Mutations in a minibinder against a Corynebacterium CBM20 domain-containing protein

The target was a CBM20 domain-containing protein from an unclassified Corynebacterium.

Target sequence: MSLGAQFPTLKEANSQDFVKIQLNLALNEPTKVYYTVQAEGVWEKREDSPQFDLGTWETFVCDIALPQLFAVCKYEQVALTRSRQLMHARFSLETESRFVGDIRQRLRSENA

Starting binder sequence: SDLKPAKLIVEITIYDEDGDEEDYIKFKIKFKYDEEEDEVDITVIVDQNGKVGSFTFKVDKKDANLGYVQKKARKLAIKKGVLKIN

The two are predicted to dock like this:
């Protein structure tokens, strides 16, 4: 199973009037891909939106955007695995928490 | 708040369990949000082994949850002949 996310840097997020974040999940065993789910969210800034600082960027990515995209990927995974009898192919809640935690730690170290 | 949702794009690709890598269904659902509208625009694009079809519909914001929209999109895709079930 593969899980990945793509999102802008703090500087890029502050240079645009939108934020785009992607989350990708692929269910594969060594030689075969069974399904993929890609979720992409686009958020637009309001006219008077303040710029992100390190704390507000971390909060937006880790506590707002990624949980919403994970909910989408988890919903599709449940639907697909229920109809396909691939229950063992679901990722755990612990996997999501660890993945988001790793991103949070990376944001703190890279932007400090 | 400082940010408003504008789009959500969900793409699902399913490969046939017993088929070649060329046996697939790709199902793409795009949600387009507008703060001033009571409805969400839904675009569905289906690619079944290279045969592509698409359609649109609207749902009330209160019904724009992924489960409802996904089920409706699949049913409409079959009804419109965009997705063929064997």
């Amino acid at each position: 199973m593969s899980l990945g996310a793509q999102f802008p840097t703090l500087k890029e997020a502050n240079s645009q009037d939108f934020v785009k974040i992607q989350l990708n999940l692929a269910l594969n065993e060594p030689t075969k891909v069974y399904y993929t789910v890609q979720a992409e969210g686009v958020w637009e800034k309001r006219e008077d939106s303040p710029q992100f600082d390190l704390g507000t960027w971390e909060t937006f990515v880790c506590d707002i955007a990624l949980p919403q995209l994970f909910a989408v990927c988890k919903y599709e995974q449940v639907a697909l695995t229920r109809s396909r009898q691939l229950m063992h192919a679901r990722f755990s809640l612990e996997t999501e928490s660890r993945f988001v935690g790793d991103i949070r730690q990376r944001l703190r170290s890279e932007n400090a | 708040s400082d940010l408003k949702p504008a789009k959500l794009i969900v793409e699902i690709t399913i490969y046939d369990e017993d088929g070649d890598e060329e046996d697939y269904i790709k199902f793409k659902i795009k949600f387009k949000y507008d703060e001033e509208e009571d409805e969400v625009d839904i675009t569905v694009i289906v690619d079944q082994n290279g045969k592509v079809g698409s359609f649109t519909f609207k749902v009330d914001k209160k019904d724009a949850n992924l489960g409802y929209v996904q089920k409706k999109a699949r049913k409409l895709a079959i009804k419109k002949g965009v997705l063929k079930i064997n």

All structures and binding changes described here were computational predictions, not laboratory measurements.

The first candidate introduced L8R into the starting binder, which served as the initial template. L8, in the binder's first strand, rested against target V72. The mutation was predicted to weaken binding greatly, and the template was kept. R8 only grazed target E40 and V72, while binder K4, A6 and K7 lost side-chain contacts. A long, charged residue probably fitted poorly beside the nonpolar valine and disturbed the strand.

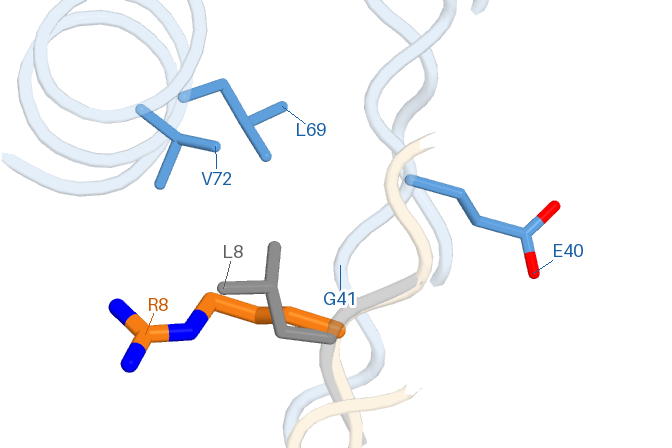
L8R near target E40, G41, L69 and V72, with the old side chain in gray, the new one in orange and target residues in blue. In every panel, a dashed line is a polar contact in that particular model; a bond that most other predictions lack is treated as absent in the text.

In A6L+I9L+Y15K+Q70E, the original strand residues had touched target V42 and E44 (A6), E40 (I9), and V33 and Y34 (Y15), and helix residue Q70 had hydrogen-bonded to target E76. Predicted binding was greatly reduced, and the set was discarded. The three strand positions kept their backbone hydrogen bonds but lost side-chain contacts with target E44, E40 and V33. E70 bonded to target Y75 instead, perhaps repelled by the acidic E76, although no mutation could be blamed individually.

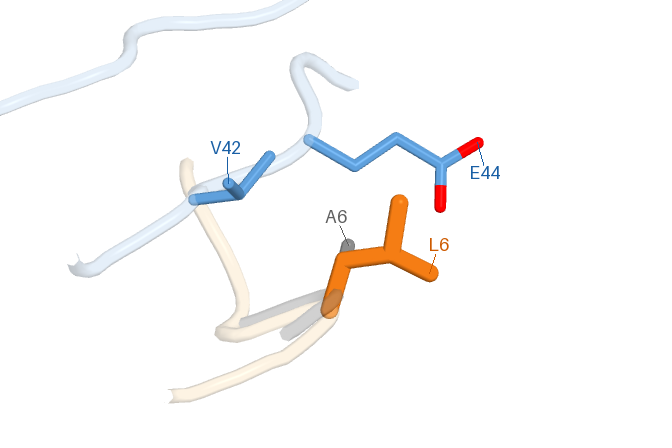
A6L with target V42 and E44.

Q70V replaced the same hydrogen-bonding partner of target E76 on its own. Predicted binding was essentially unchanged, so Q70 stayed. Valine could form no such bond and merely brushed target V72, while binder I12 and I14 gained contact with target Y35. The glutamine's bond therefore seemed dispensable.

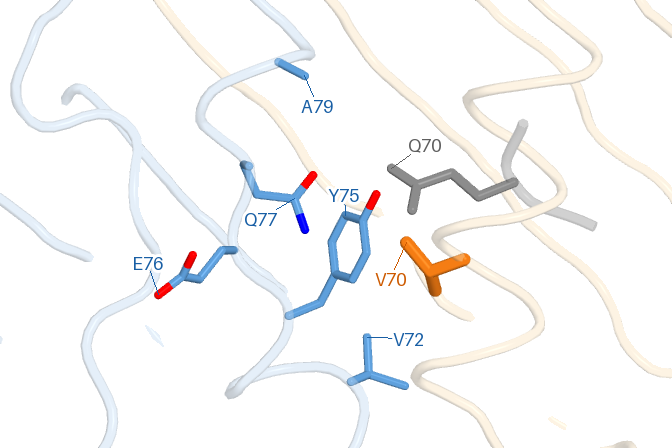
Q70V with target V72, Y75, E76, Q77 and A79.

A6Q altered a strand residue that lay against target V42 and E44 and shared a backbone hydrogen bond with V42. This candidate was expected to be a weaker binder and was dropped. Q6 kept the backbone bond but lost side-chain contact with V42, and binder D2 and E35 lost their bonds to target R46. Together with the earlier candidate containing A6L, this suggested that a small side chain suited the position.

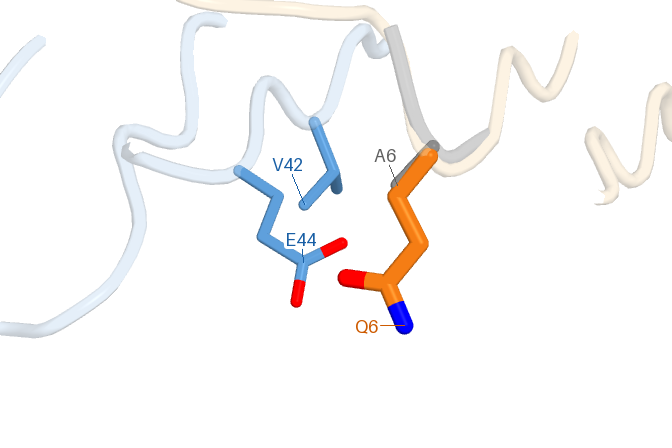
A6Q with target V42 and E44.

L66, in the binder's helix, leaned on V72, Y75 and E76 of a target helix and was mutated in L66F. The predicted effect was positive, and the candidate became the template. F66 touched the same residues, so its broader ring may simply have covered this largely nonpolar patch more fully.

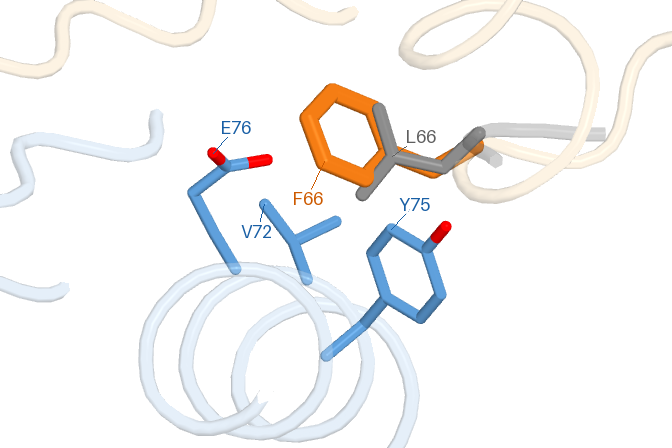
L66F with target V72, Y75 and E76.

The next candidate was D2N+Y15F+Q70H+R74H. Loop residue D2 had a backbone hydrogen bond with target R46, Y15 touched target V33 and Y34, Q70 touched target E76, and helix residue R74 had no persistent partner. The combination was predicted to bind better, and all four mutations were carried forward. N2 added a bond to target S49 and contact with P50, while H70 lay against target Y75 and hydrogen-bonded to E76. F15 kept the tyrosine's contacts, and H74 remained unengaged. Positions 2 and 70 were plausible contributors, but neither mutation was isolated.

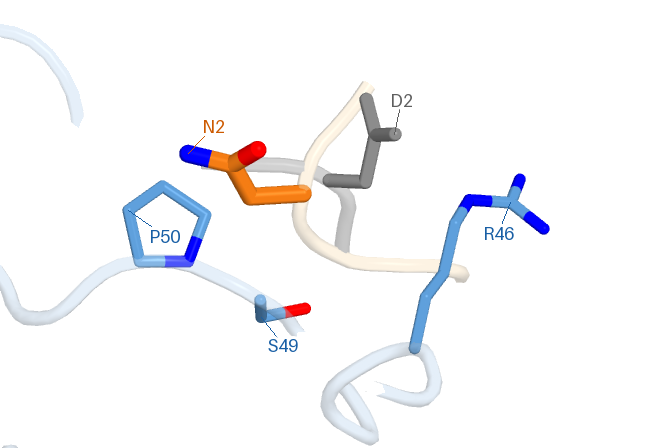
D2N with target R46, S49 and P50.

I9N+I12K+E17Q+H70R replaced residues that had contacted target E40 (I9), V37 and E76 (I12), K32 (loop residue E17), and Y75 and E76 (H70). The predicted effect was neutral, and the template stood. N9 added a hydrogen bond to target E40, K12 bonded to target T81 and the E76 backbone, and R70 formed a salt bridge with E76, whereas Q17 lost the bond to K32. The cost of removing water from these polar groups may have offset the new bonds.

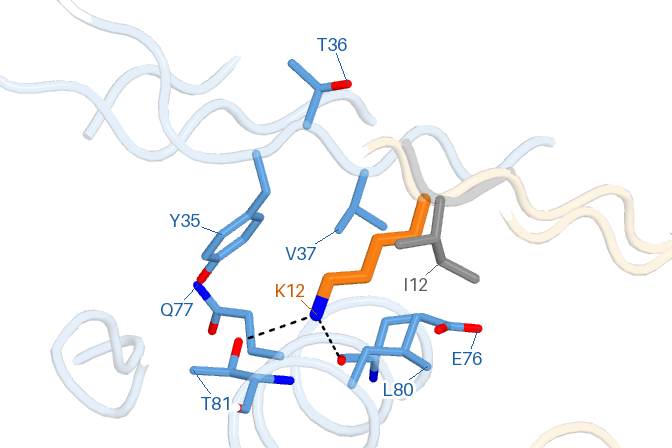
I12K with target Y35, T36, V37, E76, Q77, L80 and T81.

F66L restored leucine where phenylalanine had covered target V72, Y75 and E76. The reversal was predicted to weaken binding, so F66 was retained. L66 touched target A71, V72 and Y75 but no longer E76. Phenylalanine had now been favored in two backgrounds, consistent with a preference for the larger, aromatic surface.

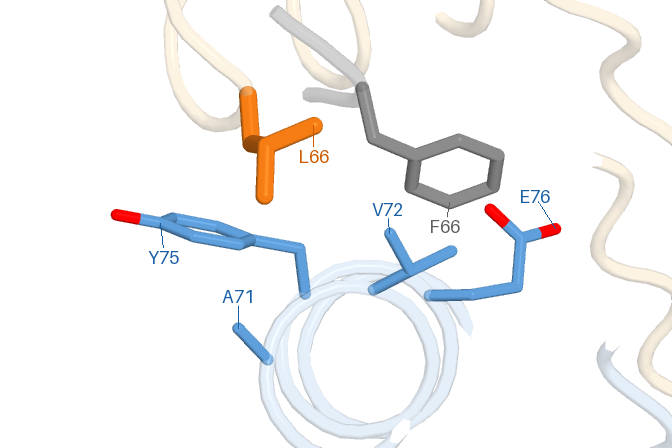
F66L with target A71, V72, Y75 and E76.

E35W changed a binder loop residue that formed a salt bridge with target R46. The candidate was predicted to bind far worse and was not adopted. W35 found no lasting partner, and binder N2, K4 and A6 lost contacts with target S49, E44 and V42. Tryptophan's bulk may have unsettled this end of the interface, in addition to removing the charge pair.

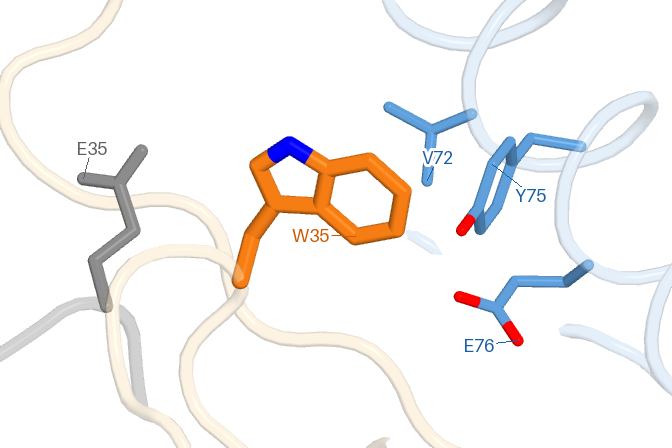
E35W, with the old binder superposed on the new pose and target V72, Y75 and E76 drawn.

I12Y was made in the first strand, where I12 met target V37 and E76. Predicted binding stayed about level, and isoleucine was kept. Y12 lay against target Y35 and V37 and hydrogen-bonded to the V72 backbone, but binder E17 and F66 lost contacts with target K32 and E76. The site apparently had room for a ring without benefiting from one.

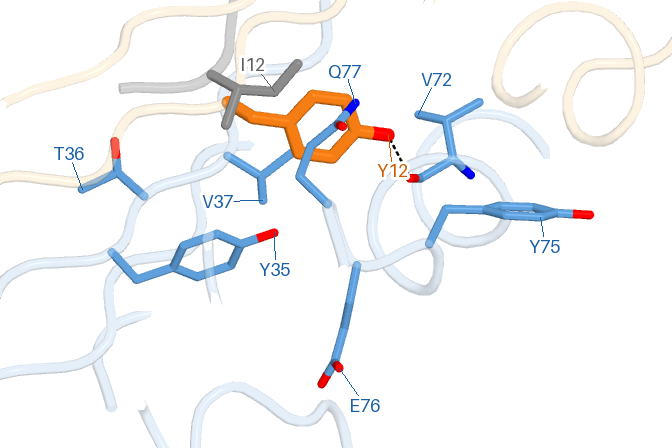
I12Y with target Y35, T36, V37, V72, Y75, E76 and Q77.

In E11I, the original strand residue paired with target Q38 through a backbone hydrogen bond. Predicted binding was improved, and this candidate became the template. I11 made only the same bond, so its own contacts did not explain the gain. Elsewhere, binder L3 reached target V19 and binder D23 formed a salt bridge with target R84, while the E35 bridge to target R46 disappeared. Isoleucine's preference for β-strands may have steadied the pairing.

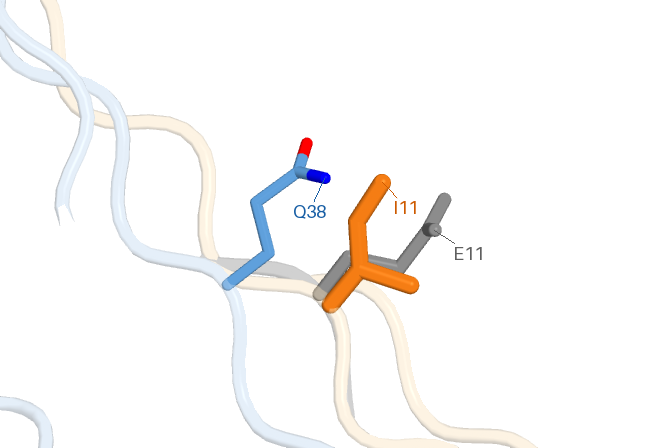
E11I with target Q38.

E22D shortened a residue in the binder's second strand that had no consistent target contact. The predicted effect was negative, and E22 was retained. D22 likewise had no partner, but the binder shifted, losing contacts with target V19, L80 and Y35 while gaining others. Aspartate is a poor strand former, so the effect may have been indirect.

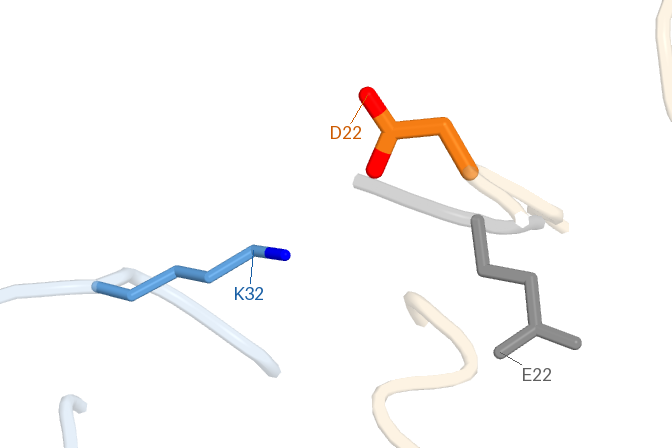
E22D, with the old binder superposed on the new pose and target K32 drawn.

K7L+T13V+F15Y+D23S changed three first-strand residues, paired with target V42, T36 and Y34 respectively, and the second-strand partner of target R84. No appreciable change in binding was predicted, and the template was kept. L7, V13 and Y15 preserved their predecessors' contacts. S23 lost the salt bridge, but binder E22 took it over, which may have compensated.

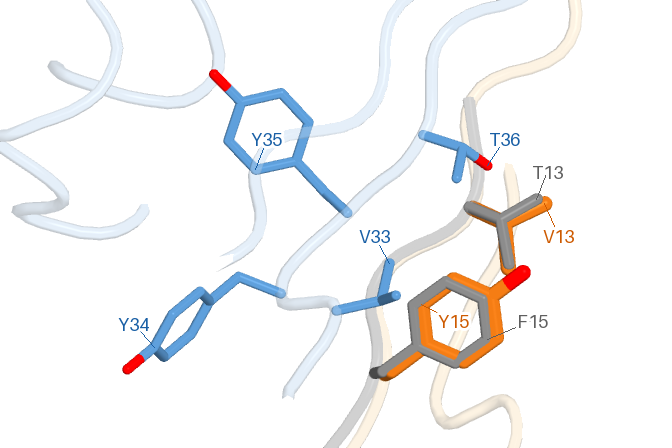
F15Y and T13V with target V33, Y34, Y35 and T36.

N2L replaced the loop residue that hydrogen-bonded to target R46 and S49. The candidate was expected to bind about as well as the template and was not carried forward. L2 lost both bonds and only skimmed R46, suggesting that these contacts near the binder's terminus contributed little.

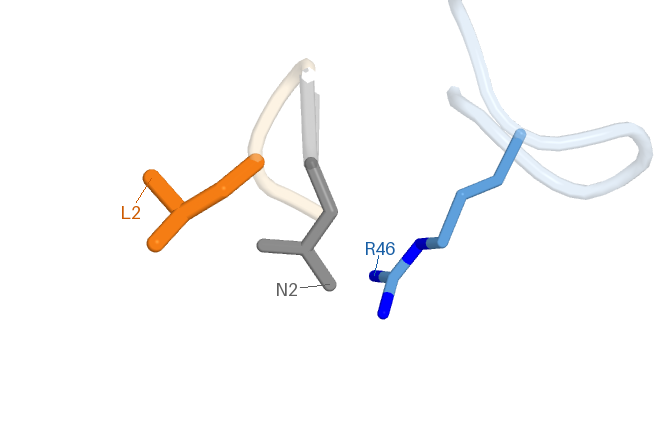
N2L with target R46.

K4N concerned a strand residue that met target E44 through both backbone and side chain. Predicted binding was again about the same, and K4 stayed. N4 kept only the backbone hydrogen bond, which was probably the more important interaction.

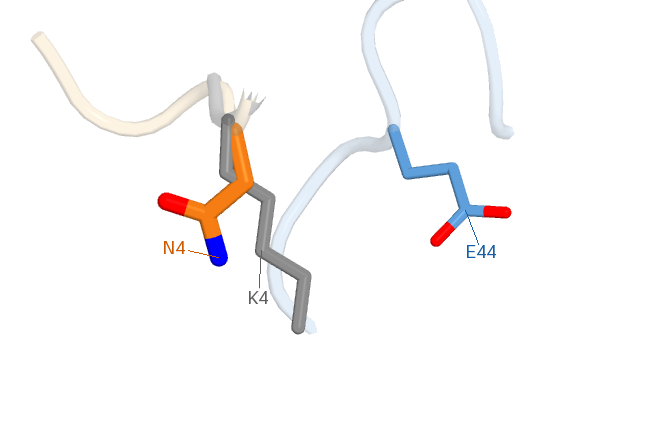
K4N with target E44.

F27, a second-strand residue in marginal contact with target E76, was replaced in F27L. The predicted effect was negligible, and the template was retained. L27 remained just as peripheral, which probably explained the tolerance.

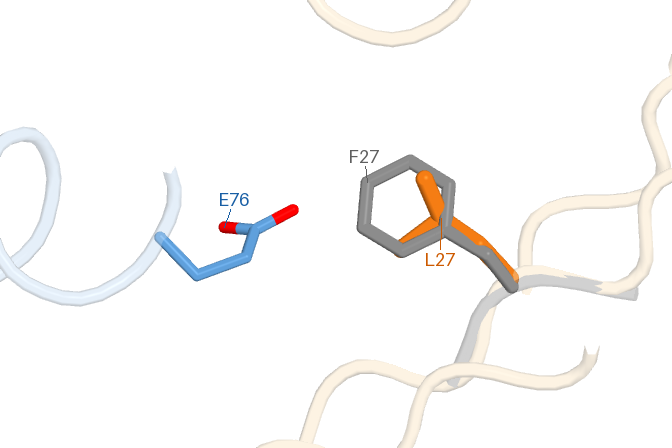
F27L with target E76.

The best design overall was the template established by E11I, carrying D2N+E11I+Y15F+L66F+Q70H+R74H. It was predicted to bind far better than the starting binder, with a confidently modelled interface.

Final binder sequence: SNLKPAKLIVIITIFDEDGDEEDYIKFKIKFKYDEEEDEVDITVIVDQNGKVGSFTFKVDKKDANFGYVHKKAHKLAIKKGVLKIN

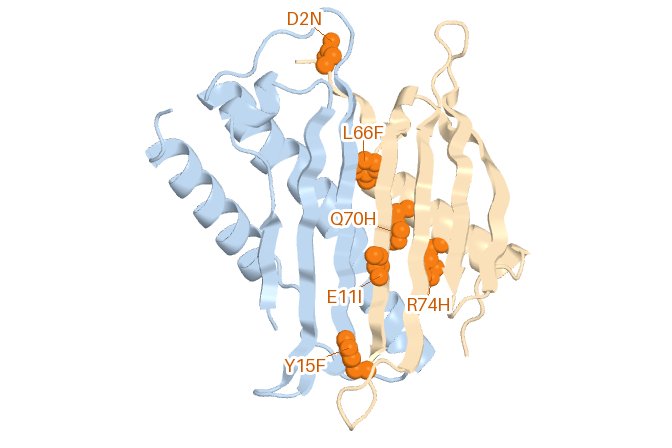
The final complex, with the target in pale blue, the binder in pale orange and side chains that differ from the start as orange spheres.

Overall, the predictions favored a binder strand paired by backbone hydrogen bonds with target Y34 to E44. Along it, L3 sat among target V19, W43, K45, F52 and F60, and V10, I12 and I14 supplied nonpolar contacts with target V72 and L80, although only position 12 among these was varied. The strand did best with small alanine at 6, nonpolar leucine at 8 and strand-forming isoleucine at 11, and it accepted either phenylalanine or tyrosine at 15. In the binder's helix, the predictions preferred phenylalanine at 66, which in the final model had moved toward target G41, W43 and Q68, leaving H70 and H74 against target Y75 and E76. Positions 2, 4, 12, 27 and 70 tolerated substitution, and extra polar bonds did not reliably improve predicted binding. The predictions argued against arginine at 8, glutamine at 6, tryptophan at 35, aspartate at 22 and the combination A6L+I9L+Y15K+Q70E.